# Interface substitutions in a minibinder against a Clostridium YokE-like PH domain-containing protein

Target sequence: MLVKYSEIMECLKKYIGDISTINAYYIENIPMKKLNNAISSYGKDVKKENILALLDITILGTGKEGFLFTTEGIHFKESFNEANYISFKEIDFISIIDNDKDCNSILHIMMKDKKIITITSTILNKIPLKKFLQQVIEILKA

Starting minibinder, 78 residues: NEEDDPNSELGRLRRFEREFRRQARRRRVPQREADRVLRLVKKADRENKASGGNPENGDIDPEELEDTLQNAMRKALQ

This is the structural model for those sequences.
Amino acid sequence: MLVKYSEIMECLKKYIGDISTINAYYIENIPMKKLNNAISSYGKDVKKENILALLDITILGTGKEGFLFTTEGIHFKESFNEANYISFKEIDFISIIDNDKDCNSILHIMMKDKKIITITSTILNKIPLKKFLQQVIEILKA
Amino acid sequence: NEEDDPNSELGRLRRFEREFRRQARRRRVPQREADRVLRLVKKADRENKASGGNPENGDIDPEELEDTLQNAMRKALQ
Repeated sequence: MLVKYSEIMECLKKYIGDISTINAYYIENIPMKKLNNAISSYGKDVKKENILALLDITILGTGKEGFLFTTEGIHFKESFNEANYISFKEIDFISIIDNDKDCNSILHIMMKDKKIITITSTILNKIPLKKFLQQVIEILKA
Repeated sequence: NEEDDPNSELGRLRRFEREFRRQARRRRVPQREADRVLRLVKKADRENKASGGNPENGDIDPEELEDTLQNAMRKALQ
């Protein structure tokens, strides 16, 4: 997976600014307090060397809810939902529901075990998030 | 205007308000209750910004305040 780190990071850099509707994402220089809060809240088992970026969706900027991007997947906790995890290699396919305004759309991620994971937060634009995921899947197949 | 900038602190609050109202509608929370909670959130945001954010100096602890807000909102959505 080390060889893929740079490719996944470059893919994320390409999309992260379009994915987030707010200027609260951090690549490379993630504020340590926010990162520790994210790990404690929803990223407990994450290996720090695999961390690529943090998108902080909290009202007060604490980092306790958001999206922690890693080389293996995305650990996340949306407001009012339980923490969840999307493994890139376990994704079967991705679809967008209600594509009226991208931030209001719902991203549906079908996992290979038939579980459906949804991302509904209006802080994220779903079209660029889908493109990112699709490109990471292709990177991992190569 | 800072209020129209989606990347400002105020733009962040407006996007959160939209998210909360969307969830409240889906769960059929009375609008009066949703408005009450959002007023609490906006008040807390103002108080947090006015605070130095340092509990060692007696300031409001942003992490405790965030927890309080999250609990209030989760309760309203039940």

The site on this YokE-like PH domain-containing protein consists mostly of loops. Target Ile59, Leu60 and Phe80 offer hydrophobic side chains, flanked by charged Lys64 and Glu65 and polar Asn23 and Thr122. The binder meets them mainly through helices 1 and 3.

All structures and effects on binding described here are computed predictions, not experimental measurements. Each variant is built on and compared with the template, the best design so far. Residues belong to the binder unless marked as the target's.

## 1. E19D+L69A

E19D+L69A scores level with the template, which is kept. In helix 1, the shorter Asp19 preserves the hydrogen bonds of Glu19 to target Thr122 and also bonds to target Ser121. In helix 3, Ala69 gives up the leucine's contact with target Leu60. Each change may be tolerated, or they may offset each other.

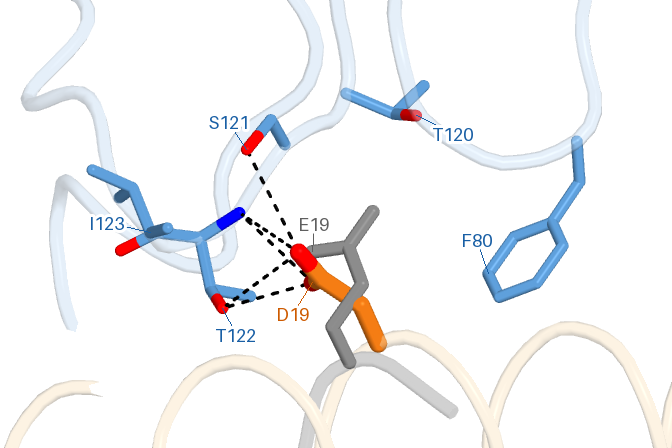
E19D near target Ser121 and Thr122, with the old side chain gray, the new one orange and target residues blue. Throughout, dashed lines are the polar contacts of just the one model drawn; the discussion ignores those that don't recur across predictions.

## 2. E9P+D45L

E9P+D45L is predicted to bind better and becomes the template. Glu9 in helix 1 has no lasting target contact, and Asp45 in helix 2 only grazes target Leu60. Both replacements rest against that leucine, and Leu45 also reaches target Ile59. Nonpolar side chains plausibly suit this patch better than carboxylates, though neither substitution is tested alone.

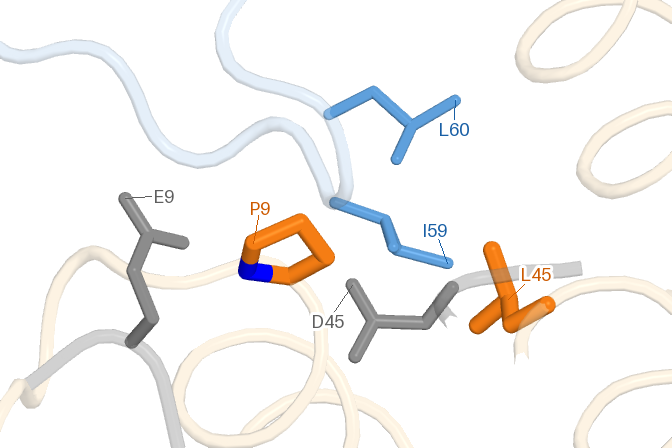
D45L and E9P with target Ile59 and Leu60.

## 3. N7T+E66L

N7T+E66L scores far below the template and yields no reliable binding geometry. In the template, Asn7, in the opening loop, bonds to the backbone of target Asn23. Glu66, in helix 3, bonds along the target loop from Thr58 to Thr62. A leucine side chain cannot accept hydrogen bonds, a likely cost, although Thr7 may contribute.

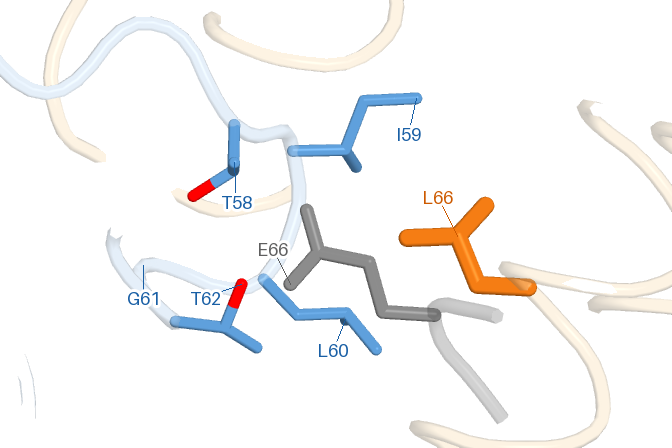
E66L beside the target loop from Thr58 to Thr62.

## 4. D67A+L77R

D67A+L77R is predicted to be severely damaging, and the binder cannot be placed with confidence. Both positions lie in helix 3. Alanine cannot reproduce the salt bridge from Asp67 to target Lys64, and arginine puts a charge where Leu77 meets target Phe80. Either could explain the drop.

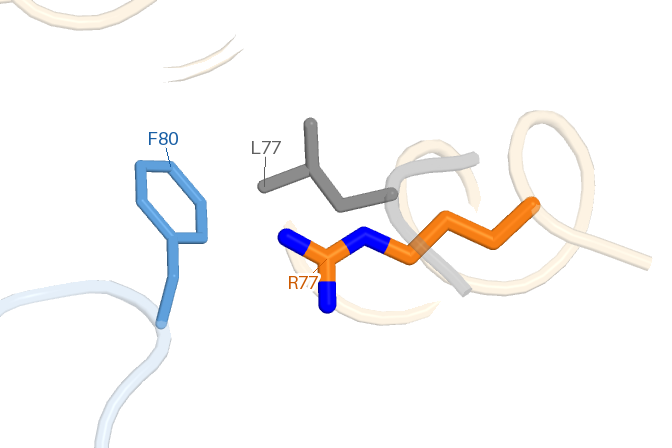
L77R and target Phe80, with the variant laid onto the template's pose.

## 5. F16L+N48I

F16L+N48I is computed to be favorable, and both substitutions carry forward. In helix 1, Phe16 touches target Ile57, Ile59 and Ser79, whereas the smaller Leu16 lies against target Ile59 and Phe80. In helix 2, Ile48 reaches target Leu60, with which Asn48 has no stable contact in the template. Together they may fit the hydrophobic part of the site more closely. Arg15 also gains hydrogen bonds to target Thr122.

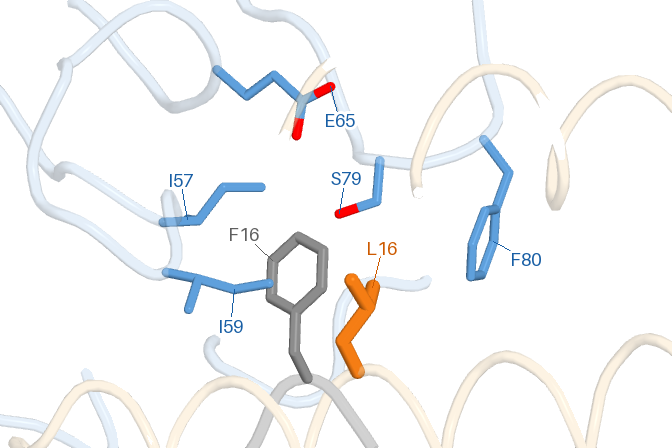
F16L among target Ile57, Ile59, Ser79 and Phe80.

## 6. N7S+P9Q

N7S+P9Q is predicted to bind worse. Ser7 keeps the bond to the backbone of target Asn23 but loses the packing against that residue. Gln9 still touches target Leu60 and adds target Ile59. The contacts explain little here, although proline's rigidity early in helix 1 may matter.

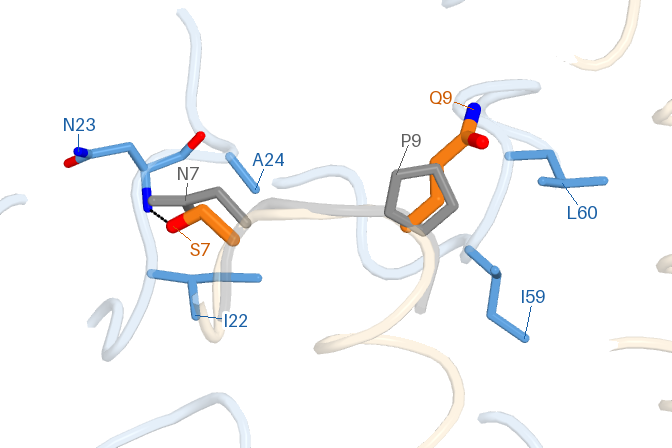
N7S and P9Q with target Asn23, Ile59 and Leu60.

## 7. L13I+Q70N

L13I+Q70N is expected to hurt greatly, and no dependable complex emerges. In the template, Leu13 of helix 1 leans on target Ile59, and Gln70 of helix 3 hydrogen-bonds to target Glu65. Both changes look conservative, but isoleucine branches closer to the backbone and asparagine is a methylene shorter, so fit or reach may suffer.

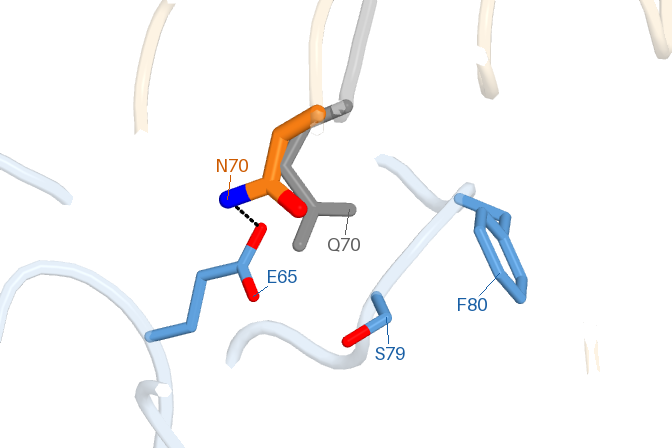
Q70N near target Glu65, Ser79 and Phe80.

## 8. R15W+E66R

R15W+E66R scores far below the template, with the binder's placement uncertain. Arg15 in helix 1 donates hydrogen bonds to target Thr21 and Thr122, an arrangement that tryptophan is unlikely to match. Arg66 reverses the charge facing the backbone of target Ile59 and Leu60, replacing a hydrogen-bond acceptor with a donor.

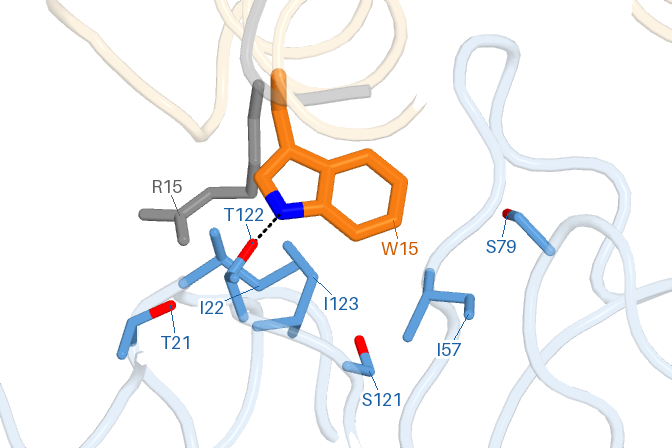
R15W with target Thr21, Thr122 and Ile123.

## 9. L16F+F20Y

L16F+F20Y is computed to be unfavorable, and the binder shifts on the target. Leu16 and Phe20 both contact target Phe80 from helix 1. Afterwards, Phe16 retains only target Ile59 and Tyr20 has no consistent partner. Losing this grip on the aromatic ring is a plausible cause, whether through added bulk or the new hydroxyl.

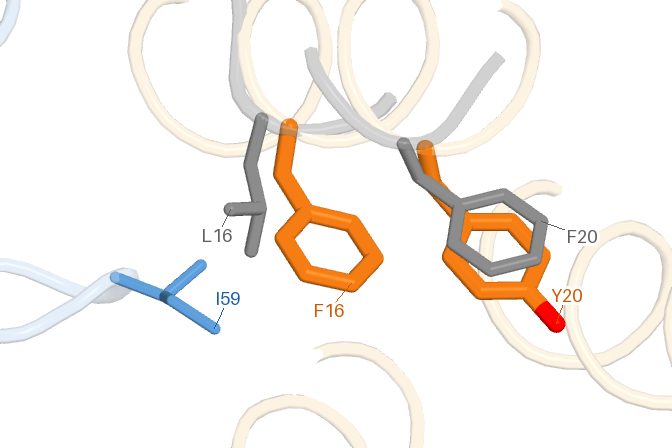
L16F and F20Y with target Ile59, the old binder laid onto the new pose.

## 10. R22N+E66K

R22N+E66K is predicted to bind much worse, without a trustworthy pose. Asn22 shortens a helix 1 side chain that reaches target Asn104. Lys66, like Arg66, offers no acceptor to the target's loop backbone, which makes it the likelier cause, though it is not isolated.

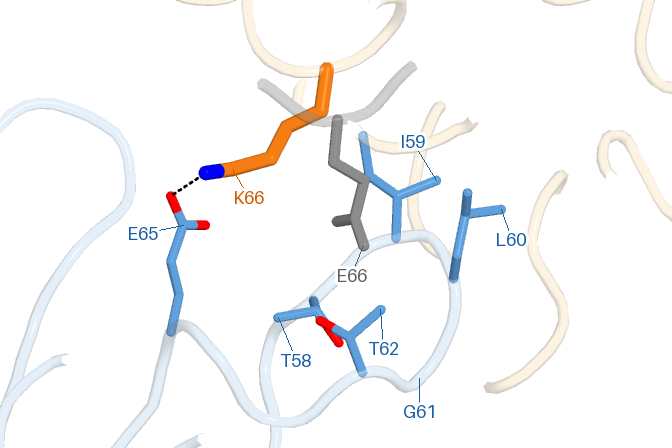
E66K beside target Thr58 through Thr62 and Glu65.

## 11. R39L+Q70R

R39L+Q70R is predicted to be tolerated without any gain, so the template stays. Position 39 in helix 2 makes no regular target contact with either side chain. Arg70 replaces the glutamine's hydrogen bond to target Glu65 with a salt bridge and also bonds to target Ser79 and the Ile57 backbone. The cost of stripping water from these polar groups may cancel the benefit.

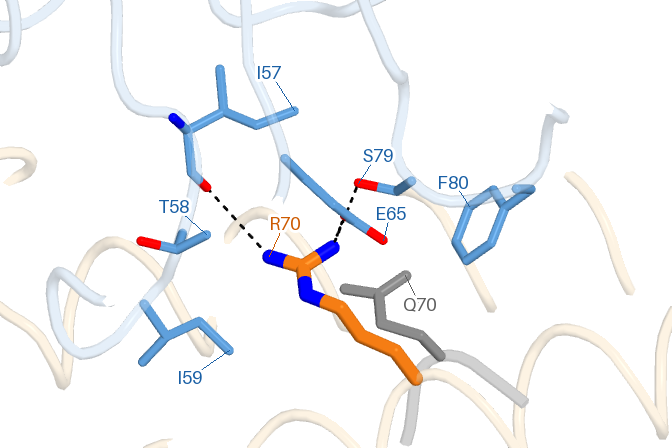
Q70R with target Ile57, Glu65 and Ser79.

## 12. R22K+L45D

R22K+L45D scores above the template and replaces it. Arg22 rests on target Asn104, while Lys22 only brushes target Asn99 and Asn104. Leu45 has no persistent target contact by this stage, nor does the restored aspartate.

Direct contacts therefore do not explain the gain. Small adjustments elsewhere may contribute: Pro6 meets target Ile22, Arg12 bonds to the backbone of target Asp56, and Glu66 trades a backbone bond at target Ile59 for one at target Gly61.

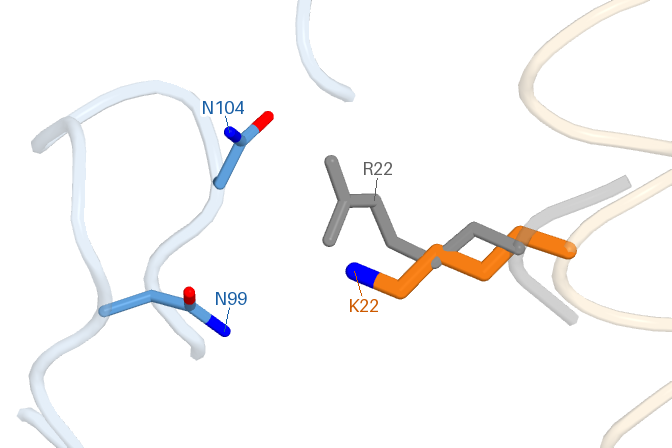
R22K near target Asn99 and Asn104.

## 13. L16I+E66Q

L16I+E66Q is computed to be strongly unfavorable. Ile16 keeps the leucine's partners, target Ile59 and Phe80. Gln66 still hydrogen-bonds to the target loop but no longer packs against its Leu60 and Thr62. The contact changes are modest for so large a drop. A neutral amide may hold the loop less well than a carboxylate, or the branching of Ile16 may fit poorly.

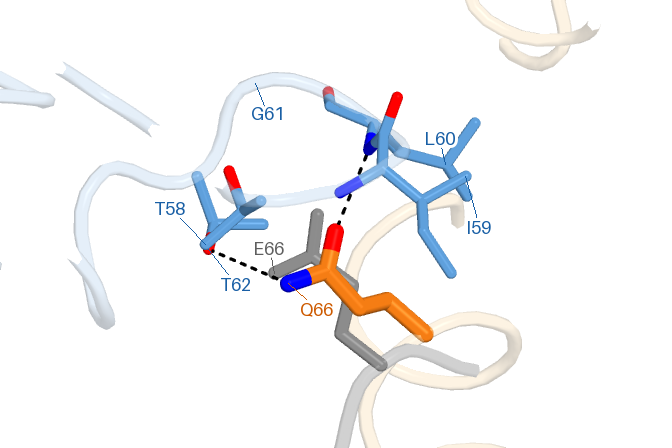
E66Q against target residues Thr58 to Thr62.

## 14. R12K+E66W

R12K+E66W is expected to hurt, and the pose moves. Arg12 in helix 1 bonds to the backbone of target Asp56 and Thr58, whereas Lys12 bonds to that of target Ile59. Trp66 lies against target Ile59 and Leu60 without any of the glutamate's hydrogen bonds. Its broad nonpolar surface may compensate in part.

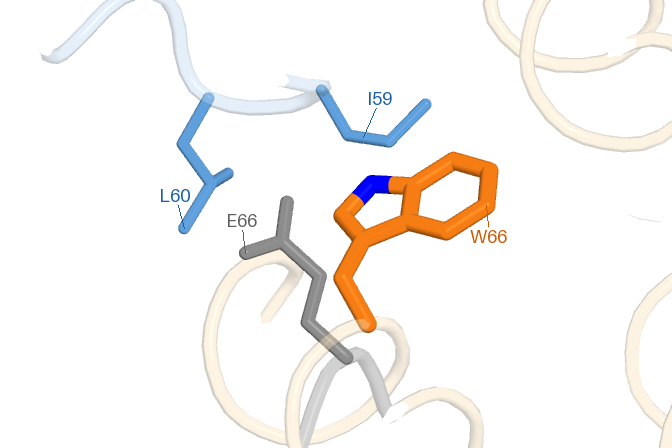
E66W with target Ile59 and Leu60, the old binder superimposed on the new pose.

## 15. R15L+Q70M

R15L+Q70M is predicted to be highly damaging. Leu15 loses the arginine's bonds to target Thr21 and Thr122 and finds no replacement. Met70 abandons target Glu65 for Ser79 and Phe80. Glu66 also ends up close to the like charge of target Glu65. Lost hydrogen bonds and this repulsion could both contribute.

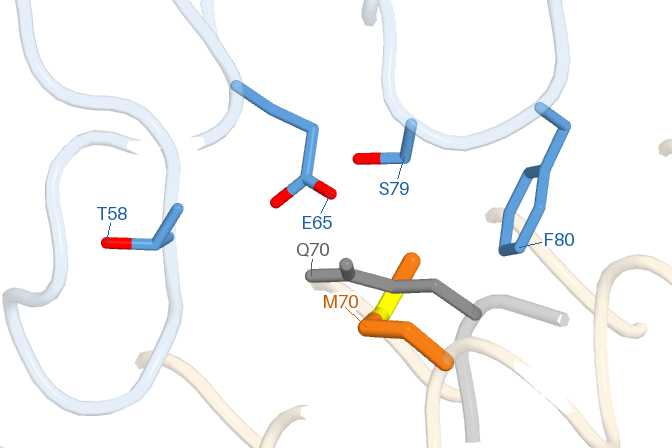
Q70M among target Glu65, Ser79 and Phe80.

## 16. P62F+M73F

P62F+M73F scores far below the template. Both helix 3 positions keep their partners, target Leu60 for position 62 and target Phe80 for position 73. Elsewhere, however, Pro6 loses target Ile22, Pro9 loses target Leu60, and Arg12 loses its bond to target Asp56. The bulkier rings may disturb how the start of the binder sits.

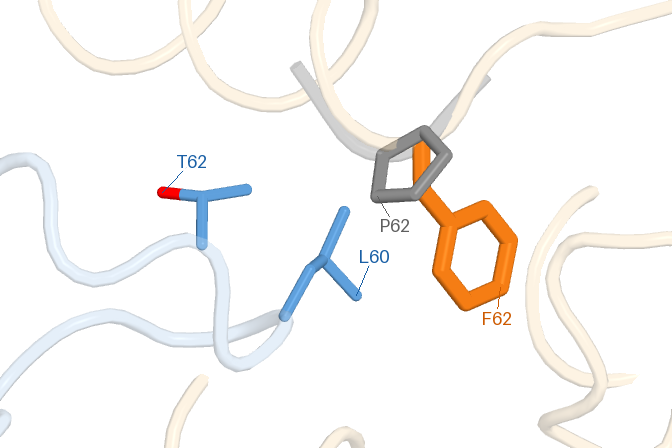
P62F near target Leu60 and Thr62.

## 17. R15W+D67F

R15W+D67F is predicted to bind worse, in an altered pose. Trp15 lies on target Ile22 and Asn23 instead of bonding to target Thr21 and Thr122. Phe67 exchanges the salt bridge to target Lys64 for contact with target Ser79 and Phe80. The new packing apparently does not repay the lost polar interactions.

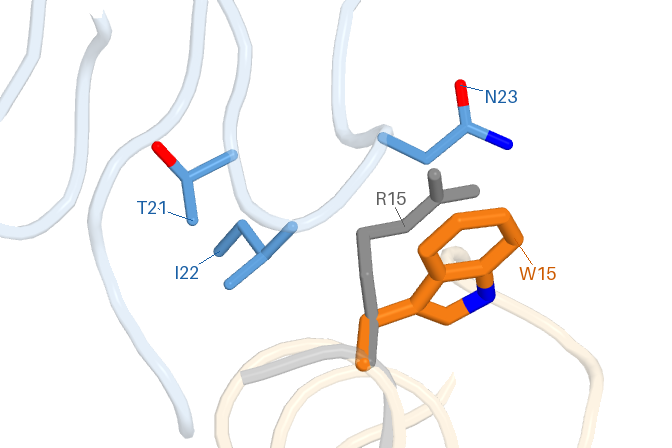
R15W with target Thr21, Ile22 and Asn23, the old binder overlaid on the new pose.

## 18. E63R+E66D

E63R+E66D is expected to hurt severely and leaves the binding geometry unresolved. Glu63 in helix 3 bonds to target Asn37 and forms a salt bridge with target Lys64, which arginine would probably repel. Asp66 keeps its charge but may be too short to engage the target loop. The two effects cannot be separated.

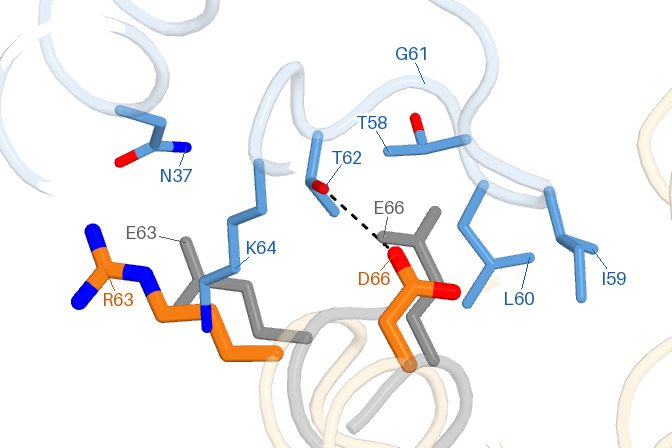
E66D and E63R with target Asn37, Thr58 through Thr62, and Lys64.

## 19. N7Y+R15E

N7Y+R15E is computed to be very unfavorable, with no convincing placement of the binder. Tyrosine may be too large where Asn7 meets the backbone of target Asn23. Glu15 cannot donate the hydrogen bonds that arginine supplies to target Thr21 and Thr122.

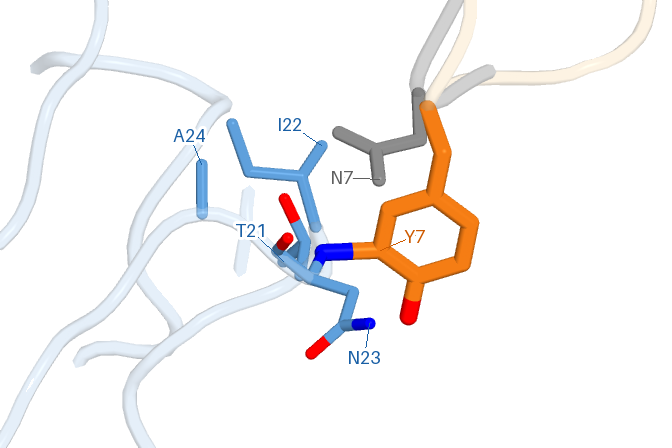
N7Y beside target residues Thr21 to Ala24.

## The best design and what the predictions favor

Variant 12 is the best overall and is predicted to bind far better than the start, with a confidently modelled interface. Its net changes are E9P+F16L+R22K+N48I.

Final sequence: NEEDDPNSPLGRLRRLEREFRKQARRRRVPQREADRVLRLVKKADREIKASGGNPENGDIDPEELEDTLQNAMRKALQ

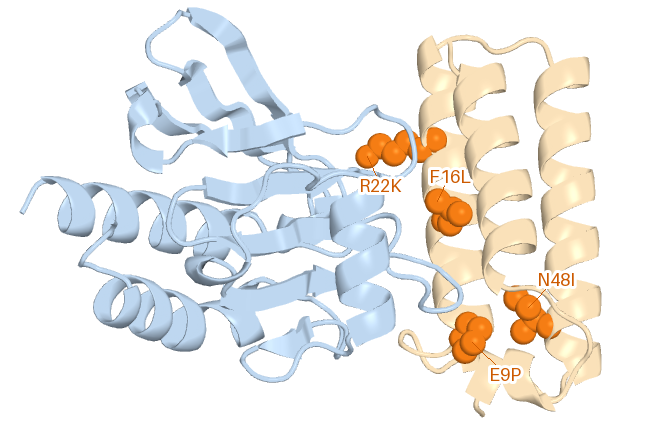
The final complex, with the target pale blue, the binder pale orange and side chains that differ from the start as orange spheres.

Because substitutions come in pairs, preferences at single positions are inferences. The predictions favor nonpolar cover for the target's hydrophobic side chains: Pro9, Ile48, Pro62 and Leu65 around target Leu60; Leu13 and Leu16 on target Ile59; and Leu16, Phe20, Met73 and Leu77 around target Phe80.

They also favor polar groups of the right length and charge. The strongest case is Glu66, which hydrogen-bonds to the target loop around Leu60, and every variant replacing it scores lower. Asn7 suits the backbone of target Asn23, Arg12 that of target Asp56 and Thr58, and Arg15 suits target Thr21 and Thr122. Acids at positions 63 and 67 complement target Lys64, while a long donor at 70, glutamine or arginine, matches target Glu65.

The predictions argue against reversing the charge at 15, 63 or 66, trading hydrogen-bonding side chains at the interface for hydrophobic ones, and adding bulk or polarity at positions 16, 20, 62, 73 and 77.